# Reading a minibinder interface on a polyketide cyclase family protein

A tryptophan sits in a loop of our target, offering its broad ring to whatever lies alongside. The target is a polyketide cyclase/dehydrase/lipid transport protein from Oxalobacteraceae, and its partner is a 78-residue minibinder with three helices. Every structure here is computer-generated, and every effect on binding is predicted from those structures rather than measured.

Target sequence: MFASLDLRRARSVLSLALLLAAPVGSHAAPADDDIQVKVERHGESVTVHAQLSVPVDARQAFAVLTDYDHMKQFLPDLDESRILSRTRDGLLVRQAGKVRFGWFAVPFEYVRRVELTPDTRLVSHIVSGSVKKGDVTTTLTTSNGRTLITYDSEAAMGVWLPFGIGNGAIADHLRQDLDSMRTEMLRRKGAAIAAGAADAR

Starting binder: SEEEKKEIEEVIEEIREIFEKMVEYLEKNDLFYDPEAAEEYRKAFEELIEALKNEPLTPEEMYDLFVVFLYAFQNGPH

Backbone model:
Amino acid sequence: MFASLDLRRARSVLSLALLLAAPVGSHAAPADDDIQVKVERHGESVTVHAQLSVPVDARQAFAVLTDYDHMKQFLPDLDESRILSRTRDGLLVRQAGKVRFGWFAVPFEYVRRVELTPDTRLVSHIVSGSVKKGDVTTTLTTSNGRTLITYDSEAAMGVWLPFGIGNGAIADHLRQDLDSMRTEMLRRKGAAIAAGAADAR
Amino acid sequence: SEEEKKEIEEVIEEIREIFEKMVEYLEKNDLFYDPEAAEEYRKAFEELIEALKNEPLTPEEMYDLFVVFLYAFQNGPH
């Protein structure tokens, strides 16, 4: 009486699960490091501090962190990310996409001015569609074949939130984004090594 | 249940109150980059509210989505 309908629904779910059987064999970097994230509240603002260590040099890390025109290829929340202009003060970048949380997608769209210090630092300021105090600073320091990436941001939201609510969600979202950046850095490093090996033959 | 629906409505009302106080603070202190930014923020917030009403979320999940929305809107993913 119910068996045939259940089988059809089960097949639909199995079709989705088949996508998860895709390649395990792409060599994940031996990144045993956690992405450390600390969320603090200071009056009417929330600060977020994060650090990750990646086995790439600063140039390799910086190239990925500033590749806004291709960033939607490795950041799944982005539908659009493109450099609008290059100025004396840096880049003007438009980004748009959706924040996904389970079954939901909430759209976002803004323009950023990004100040660059080559291979060392990015400072990002939202200049359209948001709030004046939304600064993000990313700093790179290299030692022993690894680059330490330090992320610092501030948001004007702490004064109205119940104590501690949502800090974990902010941390988890940022960790996902930073992990996607790390994954792309390792992918490009691996591709460069493979290309160099082929040339040496 | 009716009790669960009432709880969800109470959470949404609290989230709305928090959001409006934050927007009023930002407006009062001239912290939006342009006059349309507050309207766009409210518009995006109403889309969040619609999502919260239409999916089976726990109160904790509702607050988590709201907080990520606030953070991402002000700072973006990068």

The tryptophan is the target's W160. Each variant makes substitutions in the current lead, the best binder so far, and is compared with it.

## 1. K21D

Q: The binder's K21, in helix 1, rests against target W160. Is K21D a predicted upgrade?

A: No, more of a sidegrade, and the starting design remains the current lead. Aspartate still touches W160, which suggests that this contact does not depend on a positive charge.

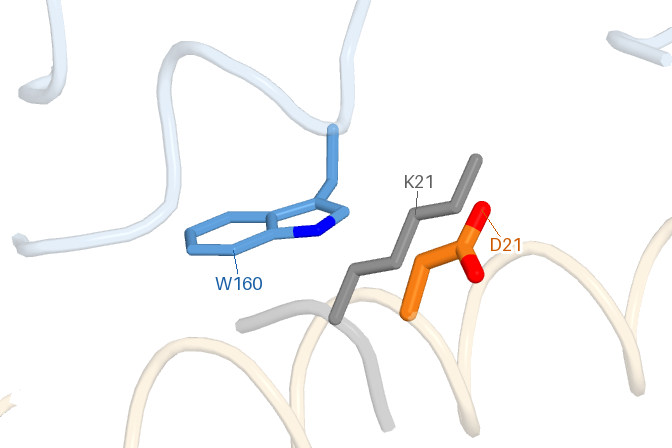
K21D beside target W160, with the old side chain gray, the new one orange and target residues blue. Dashes in these pictures mark polar contacts in a single prediction; the discussion ignores those that don't recur across predictions.

## 2. F73R

Q: In binder helix 3, F73 hydrogen-bonds to target S130 through its backbone. Can the F73R variant out-bind the current lead in the model?

A: Yes, it can, and F73R is carried forward. Arginine lies against target V106 and hydrogen-bonds to S130 and the backbone of P107. Its long stem and polar tip probably reach partners that a phenyl ring cannot use.

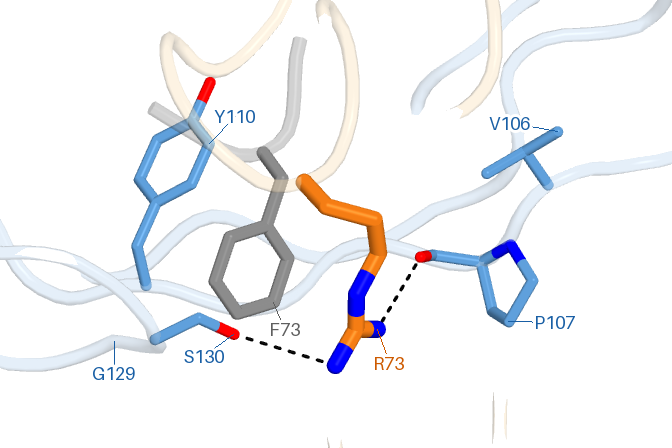
F73R with target V106, P107, Y110, G129 and S130.

## 3. Y33I+L57M

Q: Binder loop residue Y33 lies along target I126 to K132, hydrogen-bonding to the backbones of I126 and S130. L57, in another loop, touches target W103. Does Y33I+L57M weaken or strengthen predicted binding?

A: Neither; it's steady, and the current lead stays. Isoleucine covers most of the same stretch without the bond to I126, and methionine still meets W103. Nonpolar coverage may matter more here than the tyrosine hydroxyl.

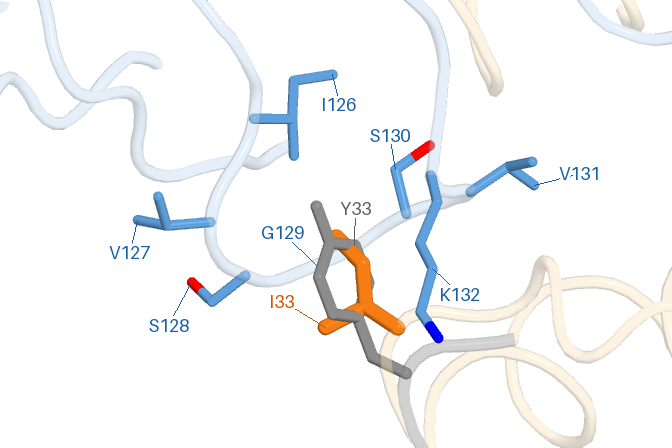
Y33I along target I126 through K132.

## 4. L31S+Y63L

Q: The binder's loop residue L31 shares a backbone hydrogen bond with target K132, while Y63 in helix 3 leans on target I165. Is L31S+Y63L an upgrade in the prediction?

A: No, a large downgrade, and it is dropped. Leucine keeps I165, but serine loses the K132 bond and only grazes target V127. The binder moves, and helix 1 residues I18, K21 and M22 leave W160. Either substitution could be responsible.

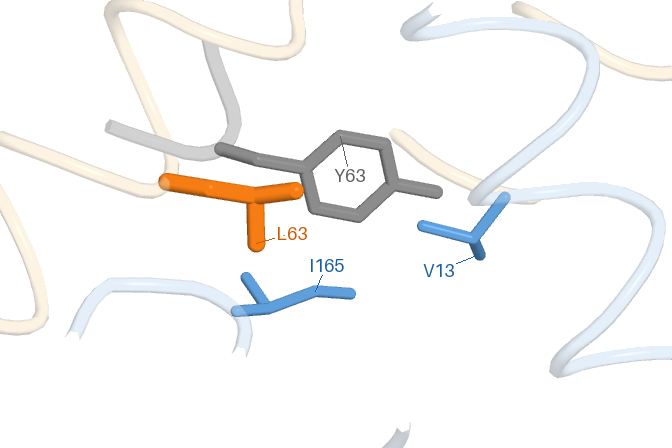
Y63L with target V13 and I165.

## 5. D64L+Y71E

Q: In binder helix 3, D64 touches target F101 and A169, and Y71 touches M157 and I170. Is the D64L+Y71E variant expected to out-bind the current lead?

A: No, it falls short. The binder docks differently, with leucine making no lasting contact and glutamate meeting target G164. A charge probably suits the nonpolar surroundings of position 71 poorly, though D64L may share the blame.

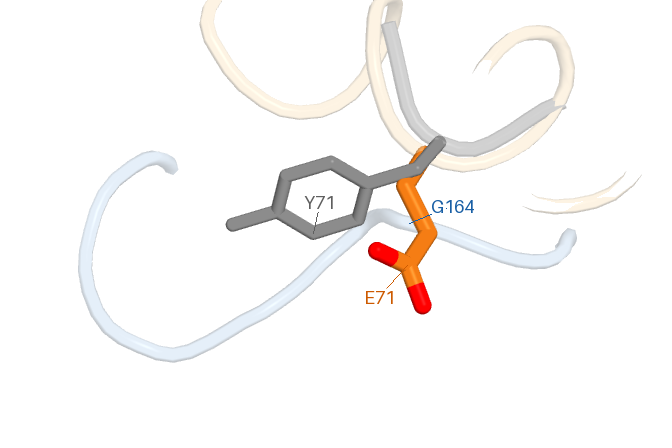
Y71E near target G164, with the old binder superimposed on the new pose.

## 6. L26Y+L65A

Q: Binder L26, in helix 1, contacts target V131, and L65, in helix 3, contacts F101 and F104. Does L26Y+L65A weaken or strengthen modelled binding?

A: It strengthens it, and both substitutions join the current lead. Tyrosine keeps V131 and reaches target A156, hydrogen-bonding to its backbone. Alanine still touches both phenylalanines. The added polar anchor is a plausible cause, but the smaller side chain may help too.

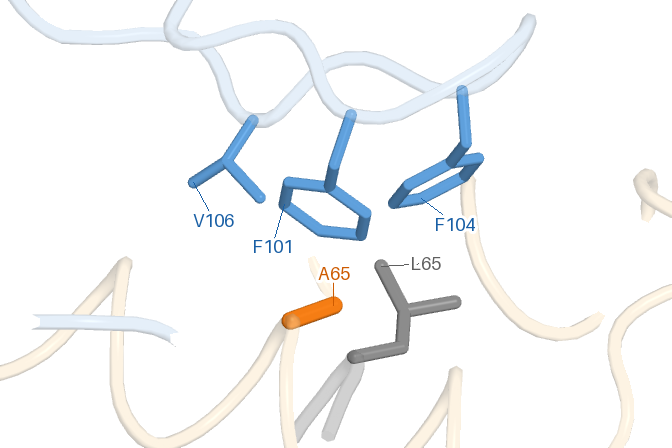
L65A with target F101, F104 and V106.

## 7. P56I+Y63R

Q: The binder's loop residue P56 brushes target W103, and Y63 sits against I165. Does the model make P56I+Y63R an upgrade?

A: No, a downgrade. Arginine still reaches I165, but isoleucine has no persistent partner. The binder slides, and its K21 and M22 lose W160. Removing proline may loosen the loop, or a charge may sit badly beside I165.

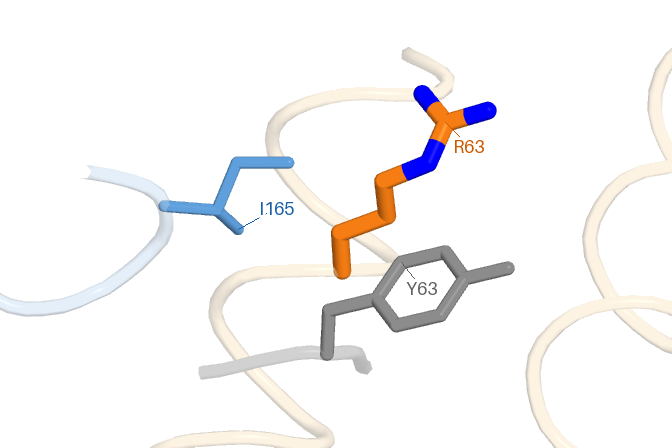
Y63R beside target I165.

## 8. A51S+Y63W

Q: A51, in binder helix 2, touches target F104, and Y63 again starts against I165. Can the A51S+Y63W variant out-bind the current lead, as computed?

A: No, it falls short. Tryptophan retains I165, while serine loses F104 and binder I18 trades W160 for L161. A hydroxyl may be a poor match for the F104 ring, although the extra bulk at 63 could also be the cost.

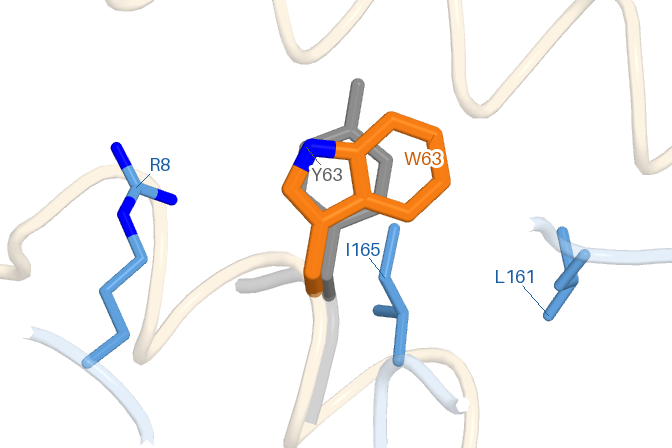
Y63W with target R8, L161 and I165.

## 9. L31A+Y63F

Q: Recall that binder L31 bonds backbone to backbone with target K132, and Y63 meets I165. Is L31A+Y63F predicted to weaken or strengthen binding?

A: It weakens it. Alanine preserves the backbone bond, but phenylalanine no longer stays against the target, and binder M22 and Y25 lose W160. Even a small change at 63 may disturb the fit, though L31A clouds that inference.

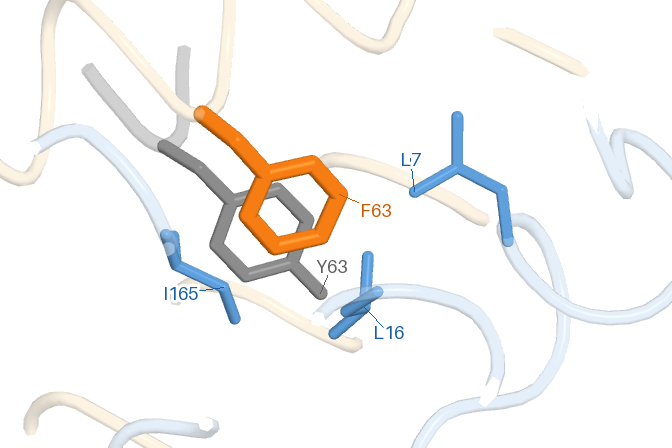
Y63F with target L7, L16 and I165.

## 10. Q74E

Q: The binder's Q74, in helix 3, nestles among target V131, A155 and A156 and hydrogen-bonds to the A156 backbone. Is Q74E a computed upgrade?

A: No, a downgrade. Glutamate loses the bond and only skims its neighbours as the binder repositions. The shapes are nearly identical, so the likely problem is replacing a neutral amide, which can donate hydrogen bonds, with a charged carboxylate, which cannot.

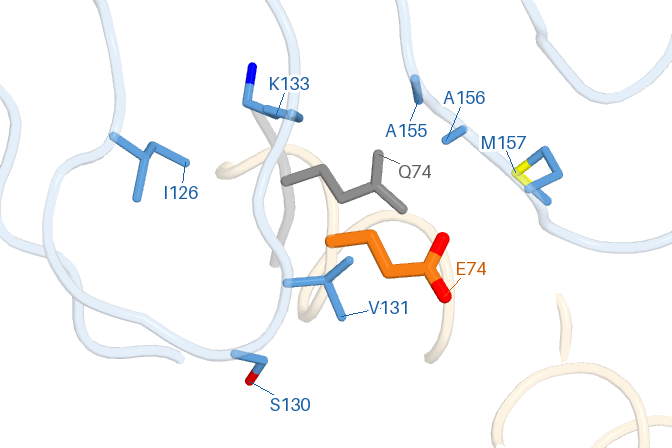
Q74E with target I126, S130, V131, K133, A155, A156 and M157.

## 11. R42K+Y71F

Q: R42, in binder helix 2, has no regular target partner. Y71 contacts target V48, M157 and I170 and hydrogen-bonds to Y151 and S153. Should we expect the R42K+Y71F variant to out-bind the current lead?

A: Yes, the model says it can, and both substitutions are kept. Lysine also stays clear of the target, while phenylalanine touches I170 and gives up the hydrogen bonds. Elsewhere, binder L31 gains target K133 and Y41 gains S130. The contacts do not clearly explain the gain; perhaps this largely nonpolar pocket prefers a plain ring.

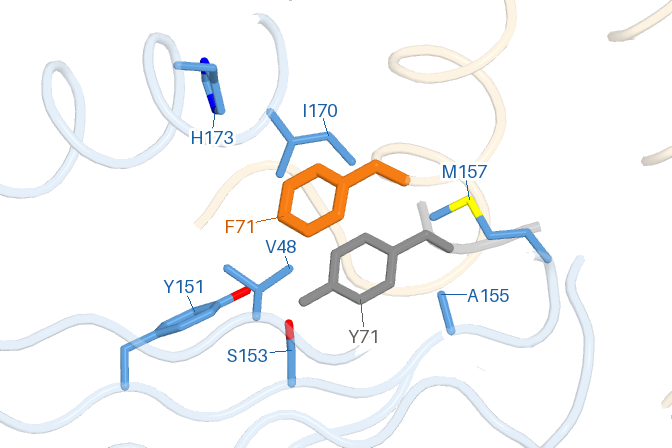
Y71F with target V48, Y151, S153, A155, M157, I170 and H173.

## 12. Y25W+Y33F

Q: Binder Y25, in helix 1, touches target E44 and W160. Y33 lies along I126, V127 and S130 to K132, hydrogen-bonding to the I126 backbone. Does Y25W+Y33F weaken or strengthen binding in the prediction?

A: It strengthens it, giving a new current lead. Tryptophan keeps its neighbours, adds target A156 and G158, and hydrogen-bonds to E44. Phenylalanine gives up the I126 bond but covers the whole stretch. Broader packing is the likely benefit, and as with Y33I, the hydroxyl at 33 seems dispensable.

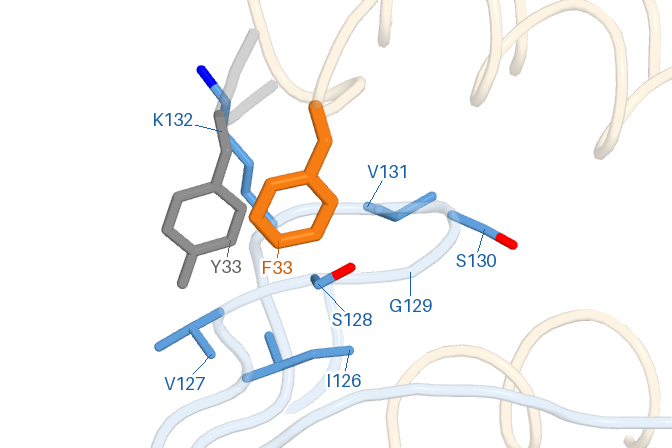
Y33F along target I126 through K132.

## 13. Q74L+P77M

Q: Binder Q74 now touches target V131, K133, A155 and A156, with hydrogen bonds to R112 and A156. P77, in the binder's tail, contacts target L78, F108 and D177. Is Q74L+P77M a predicted upgrade?

A: No, a downgrade. Leucine keeps only V131, methionine moves to target L174, and binder I18, K21 and M22 lose W160. Leucine cannot replace the amide's hydrogen bonding, and losing proline may also unsettle the tail.

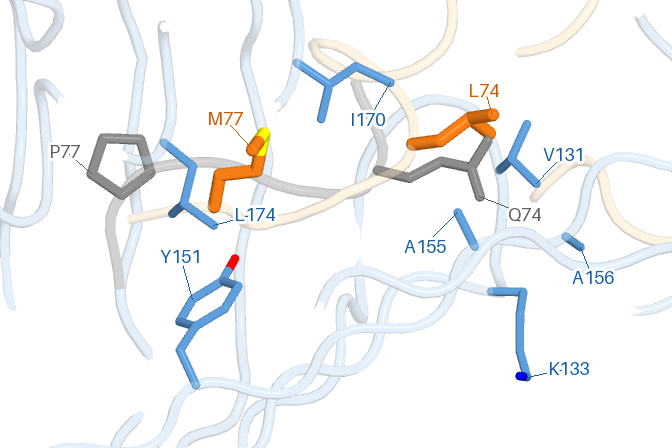
Q74L+P77M with target V131, K133, Y151, A155, A156, I170 and L174.

## 14. Y63F+F69A

Q: In binder helix 3, Y63 now touches target R8 as well as I165, and F69 touches V106. Can the Y63F+F69A variant out-bind the current lead in the model?

A: No, it falls far short. Position 63 keeps I165 but loses R8, and alanine still meets V106. Binder M22 and W25 part from W160. Removing the ring at 69 may leave a cavity, but Y63F also appeared in an earlier setback, so neither can be singled out.

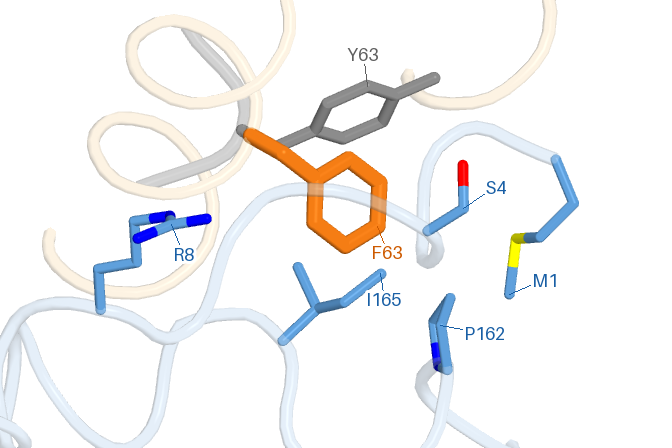
Y63F with target M1, S4, R8, P162 and I165.

## 15. Q74Y

Q: Binder Q74 still sits among target V131, K133, A155 and A156, hydrogen-bonded to R112 and A156. Does Q74Y weaken or strengthen computed binding?

A: It weakens it sharply. Tyrosine keeps those packing partners and a bond to the A156 backbone, and adds M157. However, the R112 bond disappears, and binder Y26, V67 and F71 lose target A156, L161 and A155, respectively. The ring probably crowds a site suited to a slim, neutral amide.

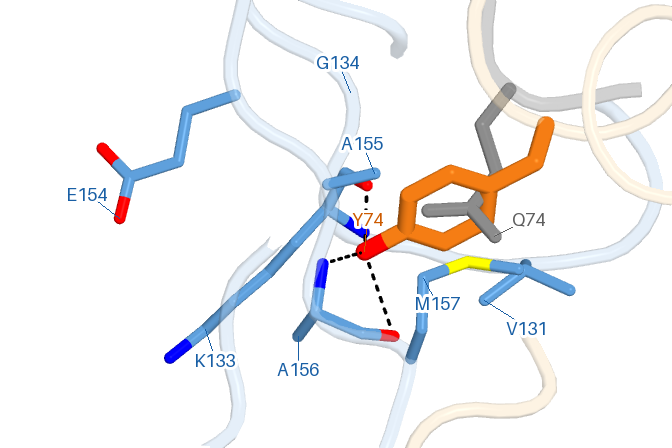
Q74Y with target V131, K133, G134, E154, A155, A156 and M157.

## What this target wants

The best design overall is variant 12, which carries Y25W+L26Y+Y33F+R42K+L65A+Y71F+F73R. It is predicted to bind far better than the start, with a confidently modelled interface.

Final binder: SEEEKKEIEEVIEEIREIFEKMVEWYEKNDLFFDPEAAEEYKKAFEELIEALKNEPLTPEEMYDAFVVFLFARQNGPH

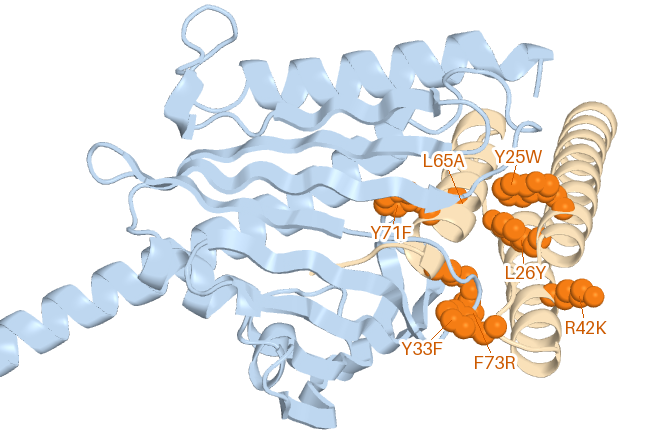
The final complex, with the target pale blue, the binder pale orange and side chains that differ from the start as orange spheres.

The predictions favor a binder whose helix 1 stays against target W160, since many setbacks lose contact there. They favor large rings that also hydrogen-bond at binder positions 25 and 26, a nonpolar ring at 33 along target I126 to K132, and phenylalanine at 71 near V48 and I170. Alanine is enough at 65, beside target F104. These preferences all come from paired substitutions, so individual credit is uncertain.

The clearest evidence concerns binder positions 73 and 74. The predictions favor arginine at 73, reaching target P107 and S130, and glutamine at 74, bonded to the A156 backbone. They argue against an acid or a bulky ring at 74, and less directly against leucine there or an acid at 71. They also favor leaving binder L31 and Y63 in place: every variant that replaces either fares worse, though always alongside another substitution.